Q: The target is the copper amine oxidase-like N-terminal domain-containing protein from a Bacillota bacterium, and the binder is an antibody Fv.

Target sequence: MGVSLTAATKKLFVPARAAFEAKGAAVSFDAADPKNPVLVARKGATEIRVPINTNLAYVNGTAVELDGVAVFTGSGTTYVPQSAVDLIA

Starting design: VH: DVQLVESGGGLVQPGGSLRLSCTVSGISISNRGFTWVRQAPGKGLEYIGYIRNSEFIEYADSVKGRFTISKDTSKNTVYLQMNSLRAEDTAVYYCARDHYYSGALGLWGQGTLVTVSS VL: DIQMTQSPSTLSASVGDRVTITCQSSQNLRDNSFLSWYQQKPGKAPKLLIYWAKYLESGVPSRFSGSGSGTEFTLTISSLQPDDFATYYCAGRYEGSPMTFGQGTKLEIK

Here is the predicted structure of the unmutated complex.
Amino acid sequence: MGVSLTAATKKLFVPARAAFEAKGAAVSFDAADPKNPVLVARKGATEIRVPINTNLAYVNGTAVELDGVAVFTGSGTTYVPQSAVDLIA
Amino acid sequence: DVQLVESGGGLVQPGGSLRLSCTVSGISISNRGFTWVRQAPGKGLEYIGYIRNSEFIEYADSVKGRFTISKDTSKNTVYLQMNSLRAEDTAVYYCARDHYYSGALGLWGQGTLVTVSS
Amino acid sequence: DIQMTQSPSTLSASVGDRVTITCQSSQNLRDNSFLSWYQQKPGKAPKLLIYWAKYLESGVPSRFSGSGSGTEFTLTISSLQPDDFATYYCAGRYEGSPMTFGQGTKLEIK
Repeated sequence: MGVSLTAATKKLFVPARAAFEAKGAAVSFDAADPKNPVLVARKGATEIRVPINTNLAYVNGTAVELDGVAVFTGSGTTYVPQSAVDLIA
Repeated sequence: DVQLVESGGGLVQPGGSLRLSCTVSGISISNRGFTWVRQAPGKGLEYIGYIRNSEFIEYADSVKGRFTISKDTSKNTVYLQMNSLRAEDTAVYYCARDHYYSGALGLWGQGTLVTVSS
Repeated sequence: DIQMTQSPSTLSASVGDRVTITCQSSQNLRDNSFLSWYQQKPGKAPKLLIYWAKYLESGVPSRFSGSGSGTEFTLTISSLQPDDFATYYCAGRYEGSPMTFGQGTKLEIK
């Protein structure tokens, strides 16, 4: 076991790839600007873009404020607020 | 200019404890990621652990349960509390600031030496 | 946990040479290639050179480049300069595993 999260992150943040894939979305990263990478989740006609280190998501280009900041951790896992995952139907 | 300065290293007996400090100037440590890395004499680099805030703290298996990472934002300082020290913990200990966008270790302190010897 | 294996362990070269250092991971690091390269001189802290396998850190000379994906990654110095004699480390991470460094490659003057 390499990494453990604190109890405070349990409800508000989820491992992004696993959570989006569980809803049937394909996950990738857009690092065309490597200092501003964007997590991208796609399912059908829906595209969610979550810029890392922001509290924003874009649903097919429309901005939505999240209740937390998407982060990288030392384990290489991207965590997003559950509210970002909930944007997938 | 952003600088990281480690302190608190020294000689300690096996089974003992030591607290290292990483004092940061030029930037607030609030919600920024910091990593501890150690290097035994003549050896390579070893990841020890990571802290961003109380919600995101990580440890390498080799130190889990013995080492604790914390922050004091009022002193702009990251700490490494080392307990139950062993000879194999002898190393130079570095703190580093993580890239917020890649997780790579973009800025390093100069290190502090910890020697665990009976 | 992942393991990072560097080769060669020691490399002798002359100023002006093109050198290549290889890092192999025990697991596929996925499409984002969470791999970085560091330079370390004796008595000094490491310095970041390359992140995400191929992106050059600000202030690092353009003679350094990185490539690779999945399990095999390379650091190339196109024309070796006197300042480049140092030890080089790759570092990789994989979901749920801590960052792991390669054992290092010492680049020595021939």

How does this design sit on the target?

A: Every structure and binding outcome here is a prediction, with no experiment behind it. Numbering is sequential along each chain; binder residues carry VH or VL, and all others are the target's.

VH Phe56 lies against Leu5, Thr9, Thr73 and Tyr79, while VH Tyr101 meets loop residues Lys35 and Pro37. VL Phe34 rests on Phe72, and VL Trp52 on Phe29 and Ala31. VL Arg93 hydrogen-bonds to the Gly74 backbone. Target Arg17 forms salt bridges with VL Asp31 and VL Glu95, with VL Arg30 close by.

Q: With that as the baseline, does the VL R30T and VL N32L mutant gain or lose affinity?

A: Neither, by prediction, so the baseline stays. In CDR-L1, VL Thr30 removes a positive charge beside Arg17 but gives up most of that contact. VL Leu32 keeps the asparagine's contact with Phe29 and adds Arg17, while VH Phe56 leaves Leu5. These changes may offset one another.

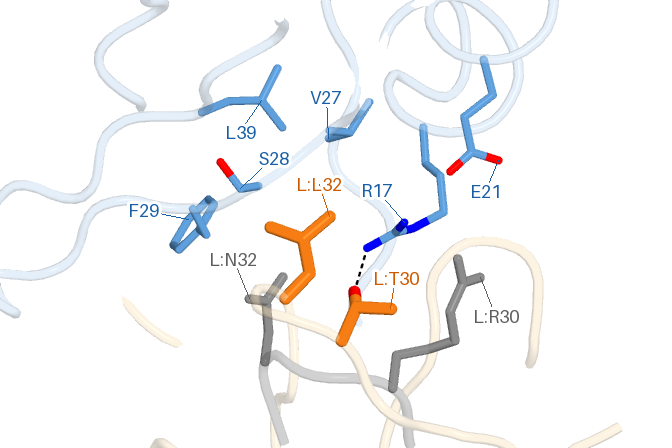
VL R30T and VL N32L near Arg17 and Phe29, with old side chains gray, new ones orange and target residues blue. Here and below, any dashes link polar atoms that lie close in one sampled model; some don't hold up in repeat predictions, and the text doesn't count them.

Q: How do VH Y100Q and VH S102T change binding?

A: They leave predicted binding as is. Both CDR-H3 positions are peripheral here: VH Gln100 grazes Lys35 as the tyrosine does, and VH Thr102 adds only a light touch on Pro34 to the serine's on Phe72.

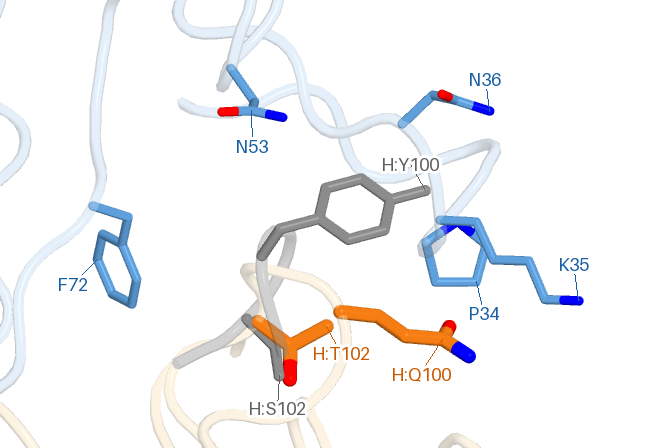
VH Y100Q and VH S102T near Pro34, Lys35 and Phe72.

Q: Would VH Y50N with VH Y59D be worth keeping?

A: Not especially; modelled binding barely changes. In CDR-H2, the smaller VH Asn50 retains Gly74 but loses Thr73, and VH Asp59 gives up a faint contact with Gly2. Neither ring appears essential.

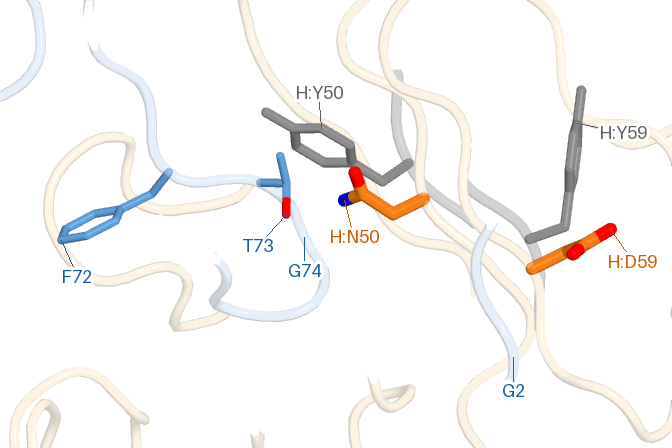
VH Y50N and VH Y59D near Gly2, Thr73 and Gly74.

Q: Does VH Y101V gain or lose affinity?

A: Neither gain nor loss is predicted. This CDR-H3 residue keeps Pro37 and trades Lys35 for Ile52, so one nonpolar contact plausibly replaces another.

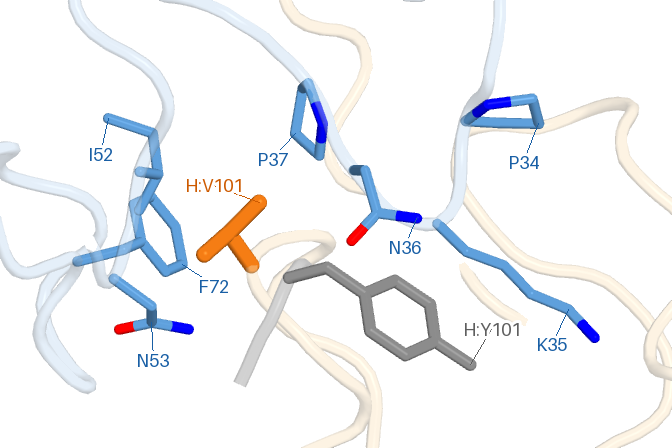
VH Y101V near Lys35, Pro37 and Ile52.

Q: What does VH R52N do to binding?

A: Computed binding stays level. In CDR-H2, the arginine only skims Asn53 and Val71, and the asparagine skims Val71 and Phe72. Elsewhere, VL Glu95 gains Thr77 as VH Tyr101 loses Lys35.

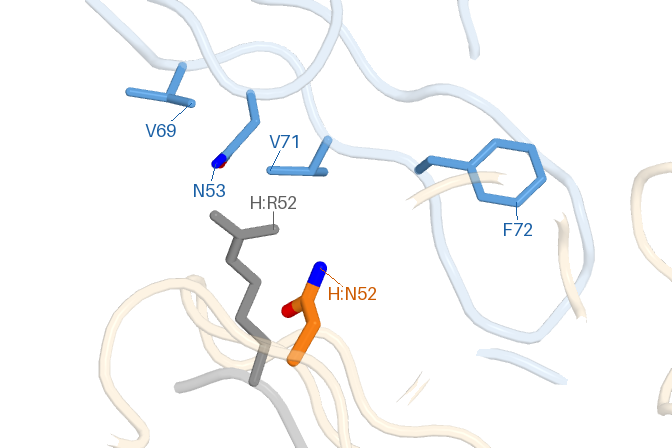
VH R52N near Asn53, Val71 and Phe72.

Q: Is VH F56N with VL R93Y worth adopting?

A: Not particularly; expected binding is about the same. VH Asn56 gives up the phenylalanine's broad packing and merely brushes Phe13 and Tyr79. In CDR-L3, VL Tyr93 loses the hydrogen bond to Gly74 but lies along Gly74, Ser75 and Gly76. The binder also repositions, and a gain at one site could be masking a loss at the other.

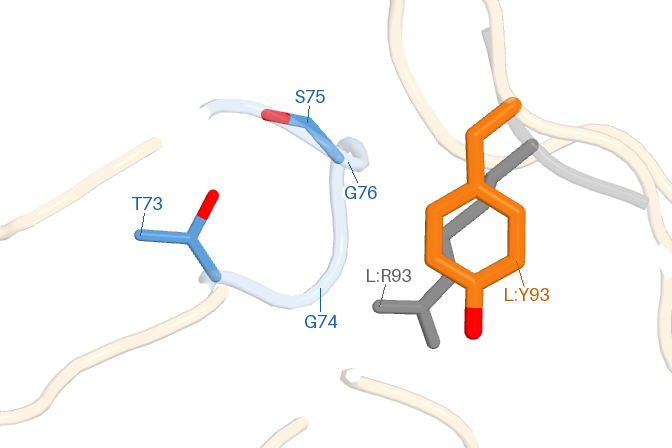
VL R93Y near Gly74, Ser75 and Gly76.

Q: Does affinity rise or fall with VH F56V and VH E58W?

A: It is predicted to fall. In the baseline, VH Phe56 covers the patch around Thr73 and Tyr79, and VH Glu58 touches Val3. The mutant cannot be placed reliably, so its contacts are unknown. Shrinking one CDR-H2 side chain while enlarging another may spoil the fit, but neither can be blamed alone.

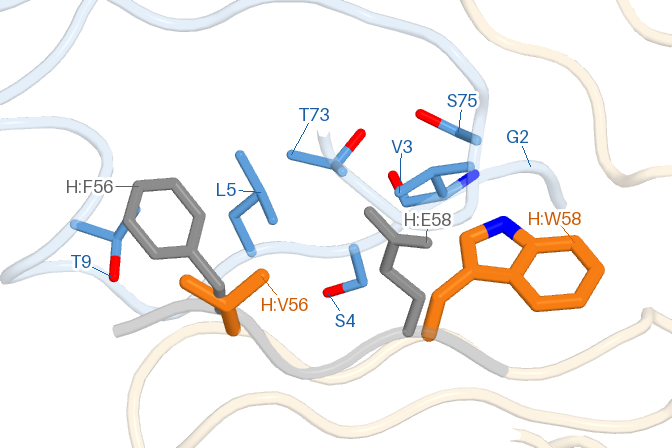
VH F56V and VH E58W near Val3, Leu5 and Thr73.

Q: How does VH R52L affect binding?

A: It leaves modelled binding unchanged. Leucine keeps only the arginine's glancing contact with Val71, so its nonpolar surface seems to find little to bury against.

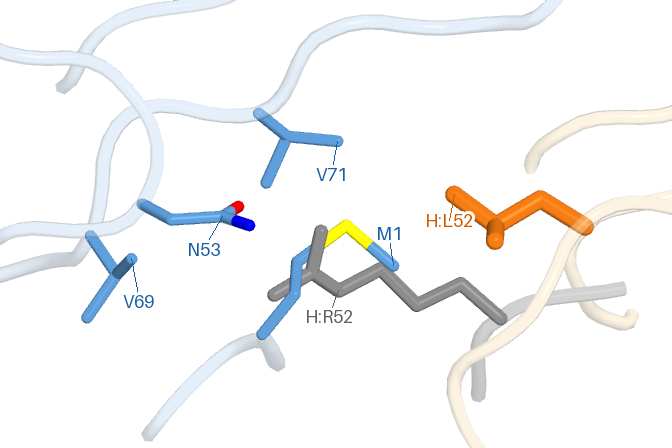
VH R52L near Asn53 and Val71.

Q: Would VL R30E be worth keeping?

A: Not especially; predicted binding hardly moves. Reversing the charge removes the likely repulsion from Arg17, but the glutamate makes no lasting contact with the target. An opposite charge nearby does not guarantee a salt bridge.

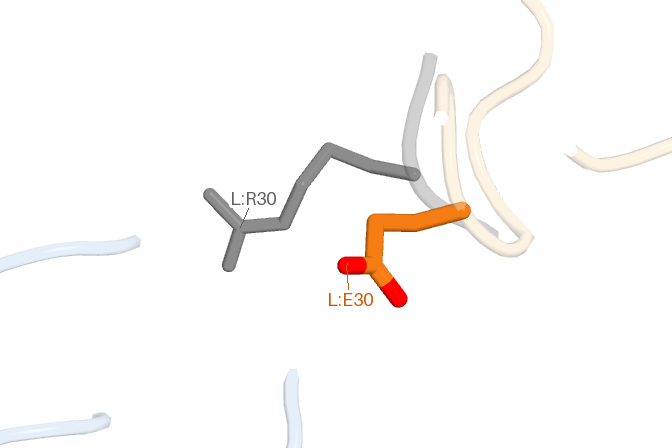
VL R30E, with the old binder overlaid on the new pose and no target residue near enough to draw.

Q: Does the VH R52T and VL R93N mutant gain or lose affinity?

A: Neither, as computed. The binder settles differently, with VH Thr52 closer against Val71 and VL Asn93 bonding to the backbone of Ser75 instead of Gly74. VH Phe56 loses Thr73, so this looks like an even exchange.

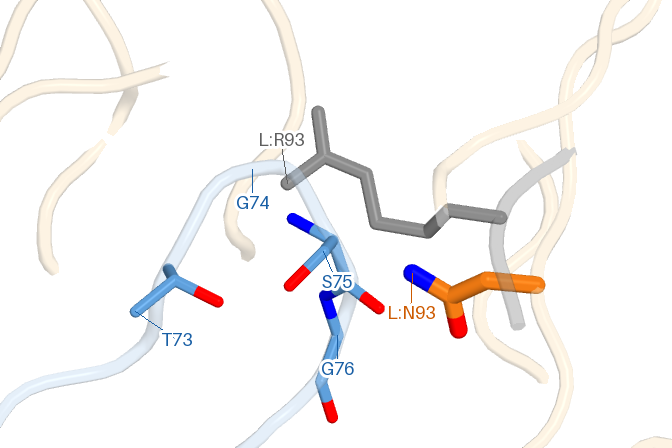
VL R93N near Gly74 and Ser75.

Q: How do VL Y51A and VL Y55Q change binding?

A: Expected binding stays as is. Trimming framework residue VL Tyr51 removes its contact with Pro34, but VL Gln55 in CDR-L2 takes up that proline, where the tyrosine it replaces only grazes Ala31. That handover may explain the tolerance.

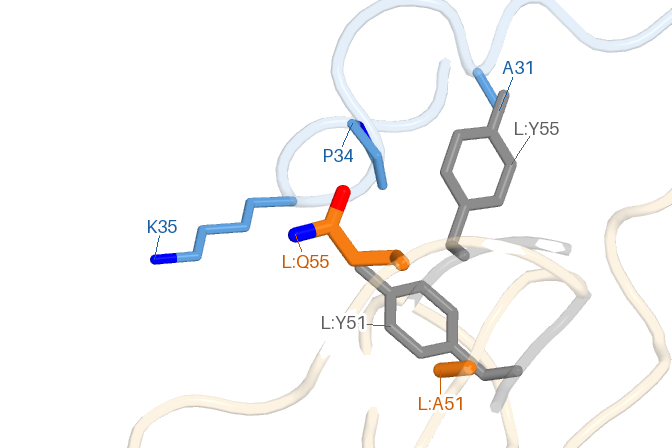
VL Y51A and VL Y55Q near Ala31 and Pro34.

Q: Is VL R93L worth adopting?

A: Yes, predicted binding improves, and this mutant becomes the baseline. Leucine gives up the hydrogen bond to Gly74, keeps Ser75 and adds Phe72 and Gly76. Elsewhere, VH Tyr101 gains Ile52, and VL Arg30 gains Phe29 and Phe72, though VL Asn32 loses Phe29. A compact nonpolar side chain plausibly suits the Phe72 ring, which neither tyrosine nor asparagine engages in the earlier paired mutants.

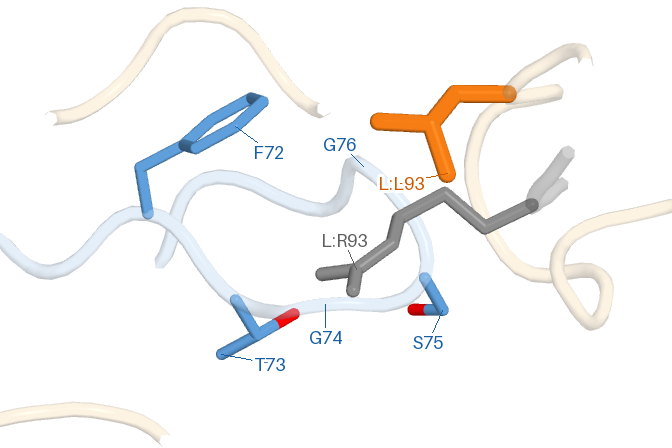
VL R93L near Phe72, Ser75 and Gly76.

Q: Does affinity rise or fall with VH F56L and VL D31I?

A: It falls sharply in the prediction. In this baseline, VH Phe56 nestles among Phe13, Val71, Thr73 and Tyr79, while VL Asp31 pairs with Arg17 and hydrogen-bonds to the Phe29 backbone. Leucine lacks the flat ring, and an isoleucine side chain can make neither polar interaction. Either loss could matter, and the mutant's placement is too uncertain to say more.

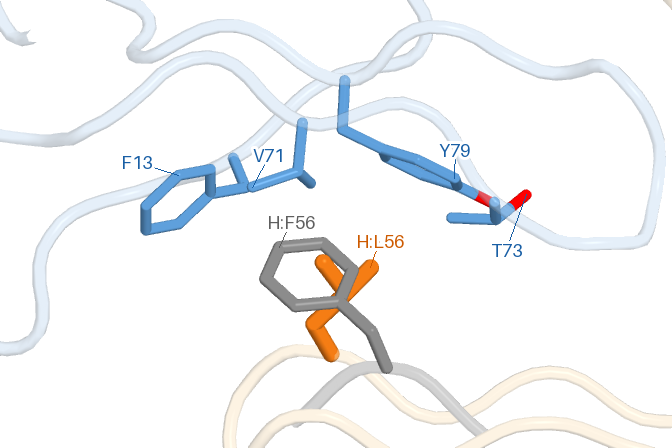
VH F56L near Phe13, Val71, Thr73 and Tyr79.

Q: What does VL E95Y do to binding?

A: It severely erodes modelled binding. The CDR-L3 glutamate forms a salt bridge with Arg17 and rests against Thr77, whereas tyrosine only skims Ser75 and Gly76. Hydrogen bonds from VH Arg52 to Asn53 and from VH Tyr101 to Pro34 also disappear, suggesting that the charge pair steadies the wider interface.

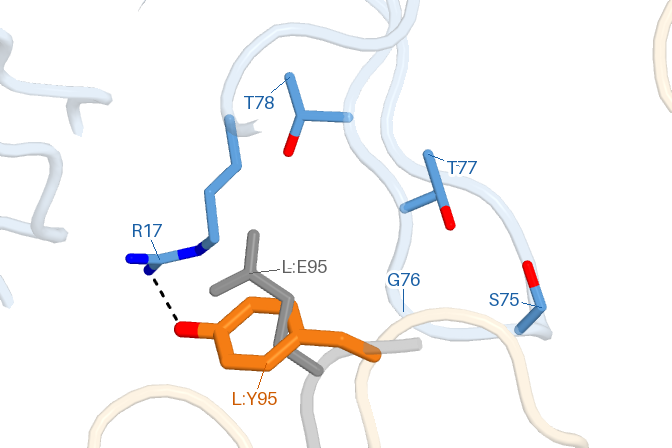
VL E95Y near Arg17, Ser75, Gly76 and Thr77.

Q: Would VH F56W with VL W52Y be worth keeping?

A: Not especially; computed binding barely changes. VH Trp56 retains Phe13, Val71 and Tyr79 but loses Thr73. In CDR-L2, VL Tyr52 keeps Ala31, drops Ala32 and hydrogen-bonds to the Phe29 backbone. Both sites seem to accept another aromatic ring, at least together.

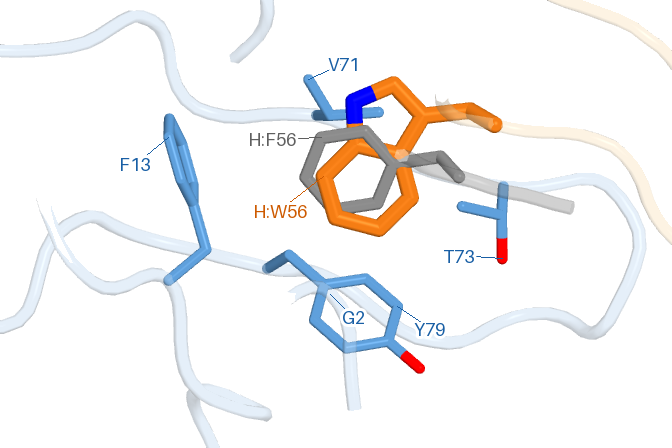
VH F56W near Phe13, Val71 and Tyr79.

Q: Does VL R30W gain or lose affinity?

A: It gains predicted affinity and joins VL R93L in the baseline. The arginine contacts Phe29 and Phe72 and hydrogen-bonds to Gly76 and Thr78, but sits near the like-charged Arg17. Tryptophan has no persistent contact here, although VH His99 gains Pro34, VL Trp52 gains Phe29 and Asp30, and VL Leu93 loses Phe72. Charge relief alone is a doubtful reason, since threonine and glutamate bring no benefit in the starting design. The contacts do not fully explain this result.

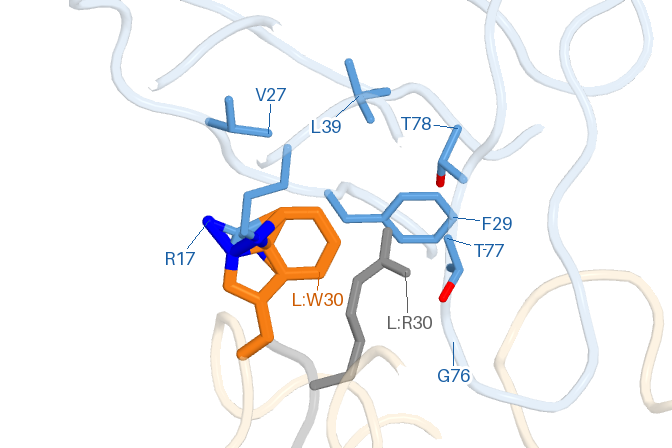
VL R30W near Arg17, Phe29, Gly76 and Thr78.

Q: How do VH Y100D and VL M99P change binding?

A: They boost expected binding, and both enter the baseline. VH Tyr100 lies against Pro34 and Lys35, whereas VH Asp100 makes a backbone hydrogen bond to Asn53. The binder shifts, and VH Tyr101 takes over the packing against Pro34 and Lys35 while losing its backbone bond to Pro34. In CDR-L3, VL Pro99 brushes Gly74 and Ser75, where methionine has no stable contact. Proline may stiffen that loop, but the credit cannot be divided.

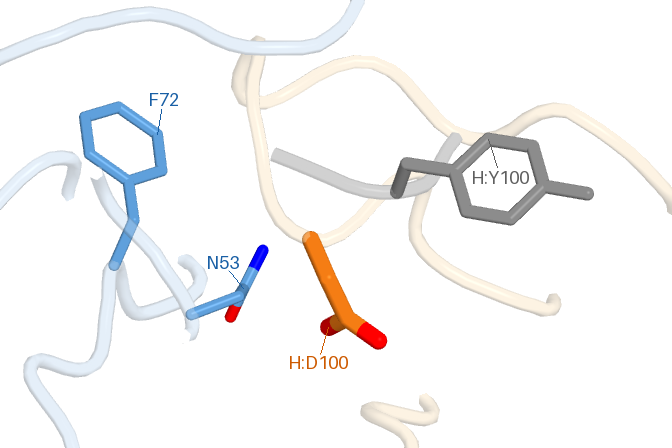
VH Y100D near Asn53 and Phe72, with the old binder overlaid on the new pose.

Q: Is VL D31S with VL W52F worth adopting?

A: Yes, predicted binding improves, and both are carried forward. VL Asp31 no longer engages the target in this baseline, so serine, which grazes Phe29, sacrifices no salt bridge. VL Phe52 meets Phe29, Ala31 and Pro34, where tryptophan meets Ala31 and Pro37. VL Tyr51 also regains Pro34, VL Leu93 regains Phe72, and VH Glu58 bonds to the Gly74 backbone. The smaller ring may fit this nonpolar patch better, though neither mutation is tested alone.

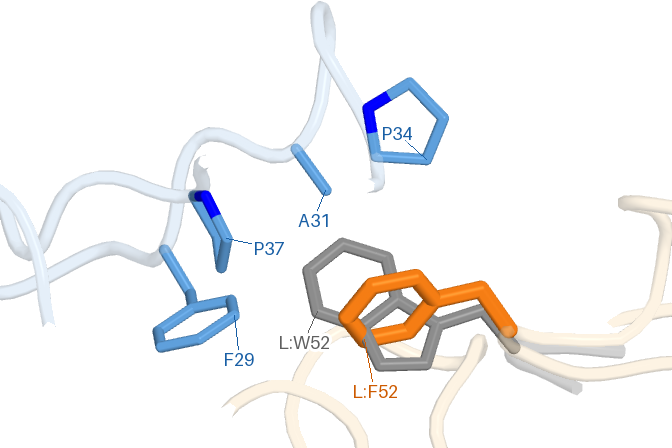
VL W52F near Phe29, Ala31, Pro34 and Pro37.

Q: Which design is best overall?

A: The one combining VH Y100D with VL R30W, D31S, W52F, R93L and M99P. Its predicted binding is far better than the starting design's, and its interface is modelled with confidence.

Final design: VH: DVQLVESGGGLVQPGGSLRLSCTVSGISISNRGFTWVRQAPGKGLEYIGYIRNSEFIEYADSVKGRFTISKDTSKNTVYLQMNSLRAEDTAVYYCARDHDYSGALGLWGQGTLVTVSS VL: DIQMTQSPSTLSASVGDRVTITCQSSQNLWSNSFLSWYQQKPGKAPKLLIYFAKYLESGVPSRFSGSGSGTEFTLTISSLQPDDFATYYCAGLYEGSPPTFGQGTKLEIK

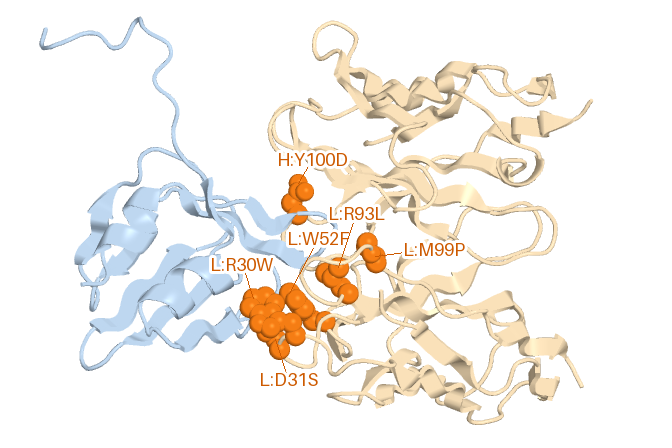
The whole final complex, with the target pale blue, the binder pale orange and side chains that differ from the start as orange spheres.

Q: What does this target want from a binder?

A: The predictions favor an acidic side chain at VL 95 to pair with Arg17, and a compact nonpolar one at VL 93 against Phe72, Ser75 and Gly76. They also favor tryptophan at VL 30, which lies against Arg17 and Phe29 in the final complex. Single mutations support each of these choices.

With less direct evidence, they favor aromatic rings at VH 56, over Phe13, Val71 and Tyr79, and at VL 52, over Phe29, Ala31 and Pro34. VH Asp100 with VL Pro99, and VL Ser31 with VL Phe52, are supported only as pairs. Around these positions, VL Phe34 covers Phe29 and Phe72, VH Tyr101 covers the Pro34 loop, VH Arg52 hydrogen-bonds to Asn53, and VH Glu58 bonds along Thr73 to Ser75.

The predictions argue against replacing VL Glu95 with a bulky neutral residue. They also disfavor an aliphatic residue at VH 56 combined with a hydrophobic replacement for VH Glu58, or for VL Asp31 while it still pairs with Arg17.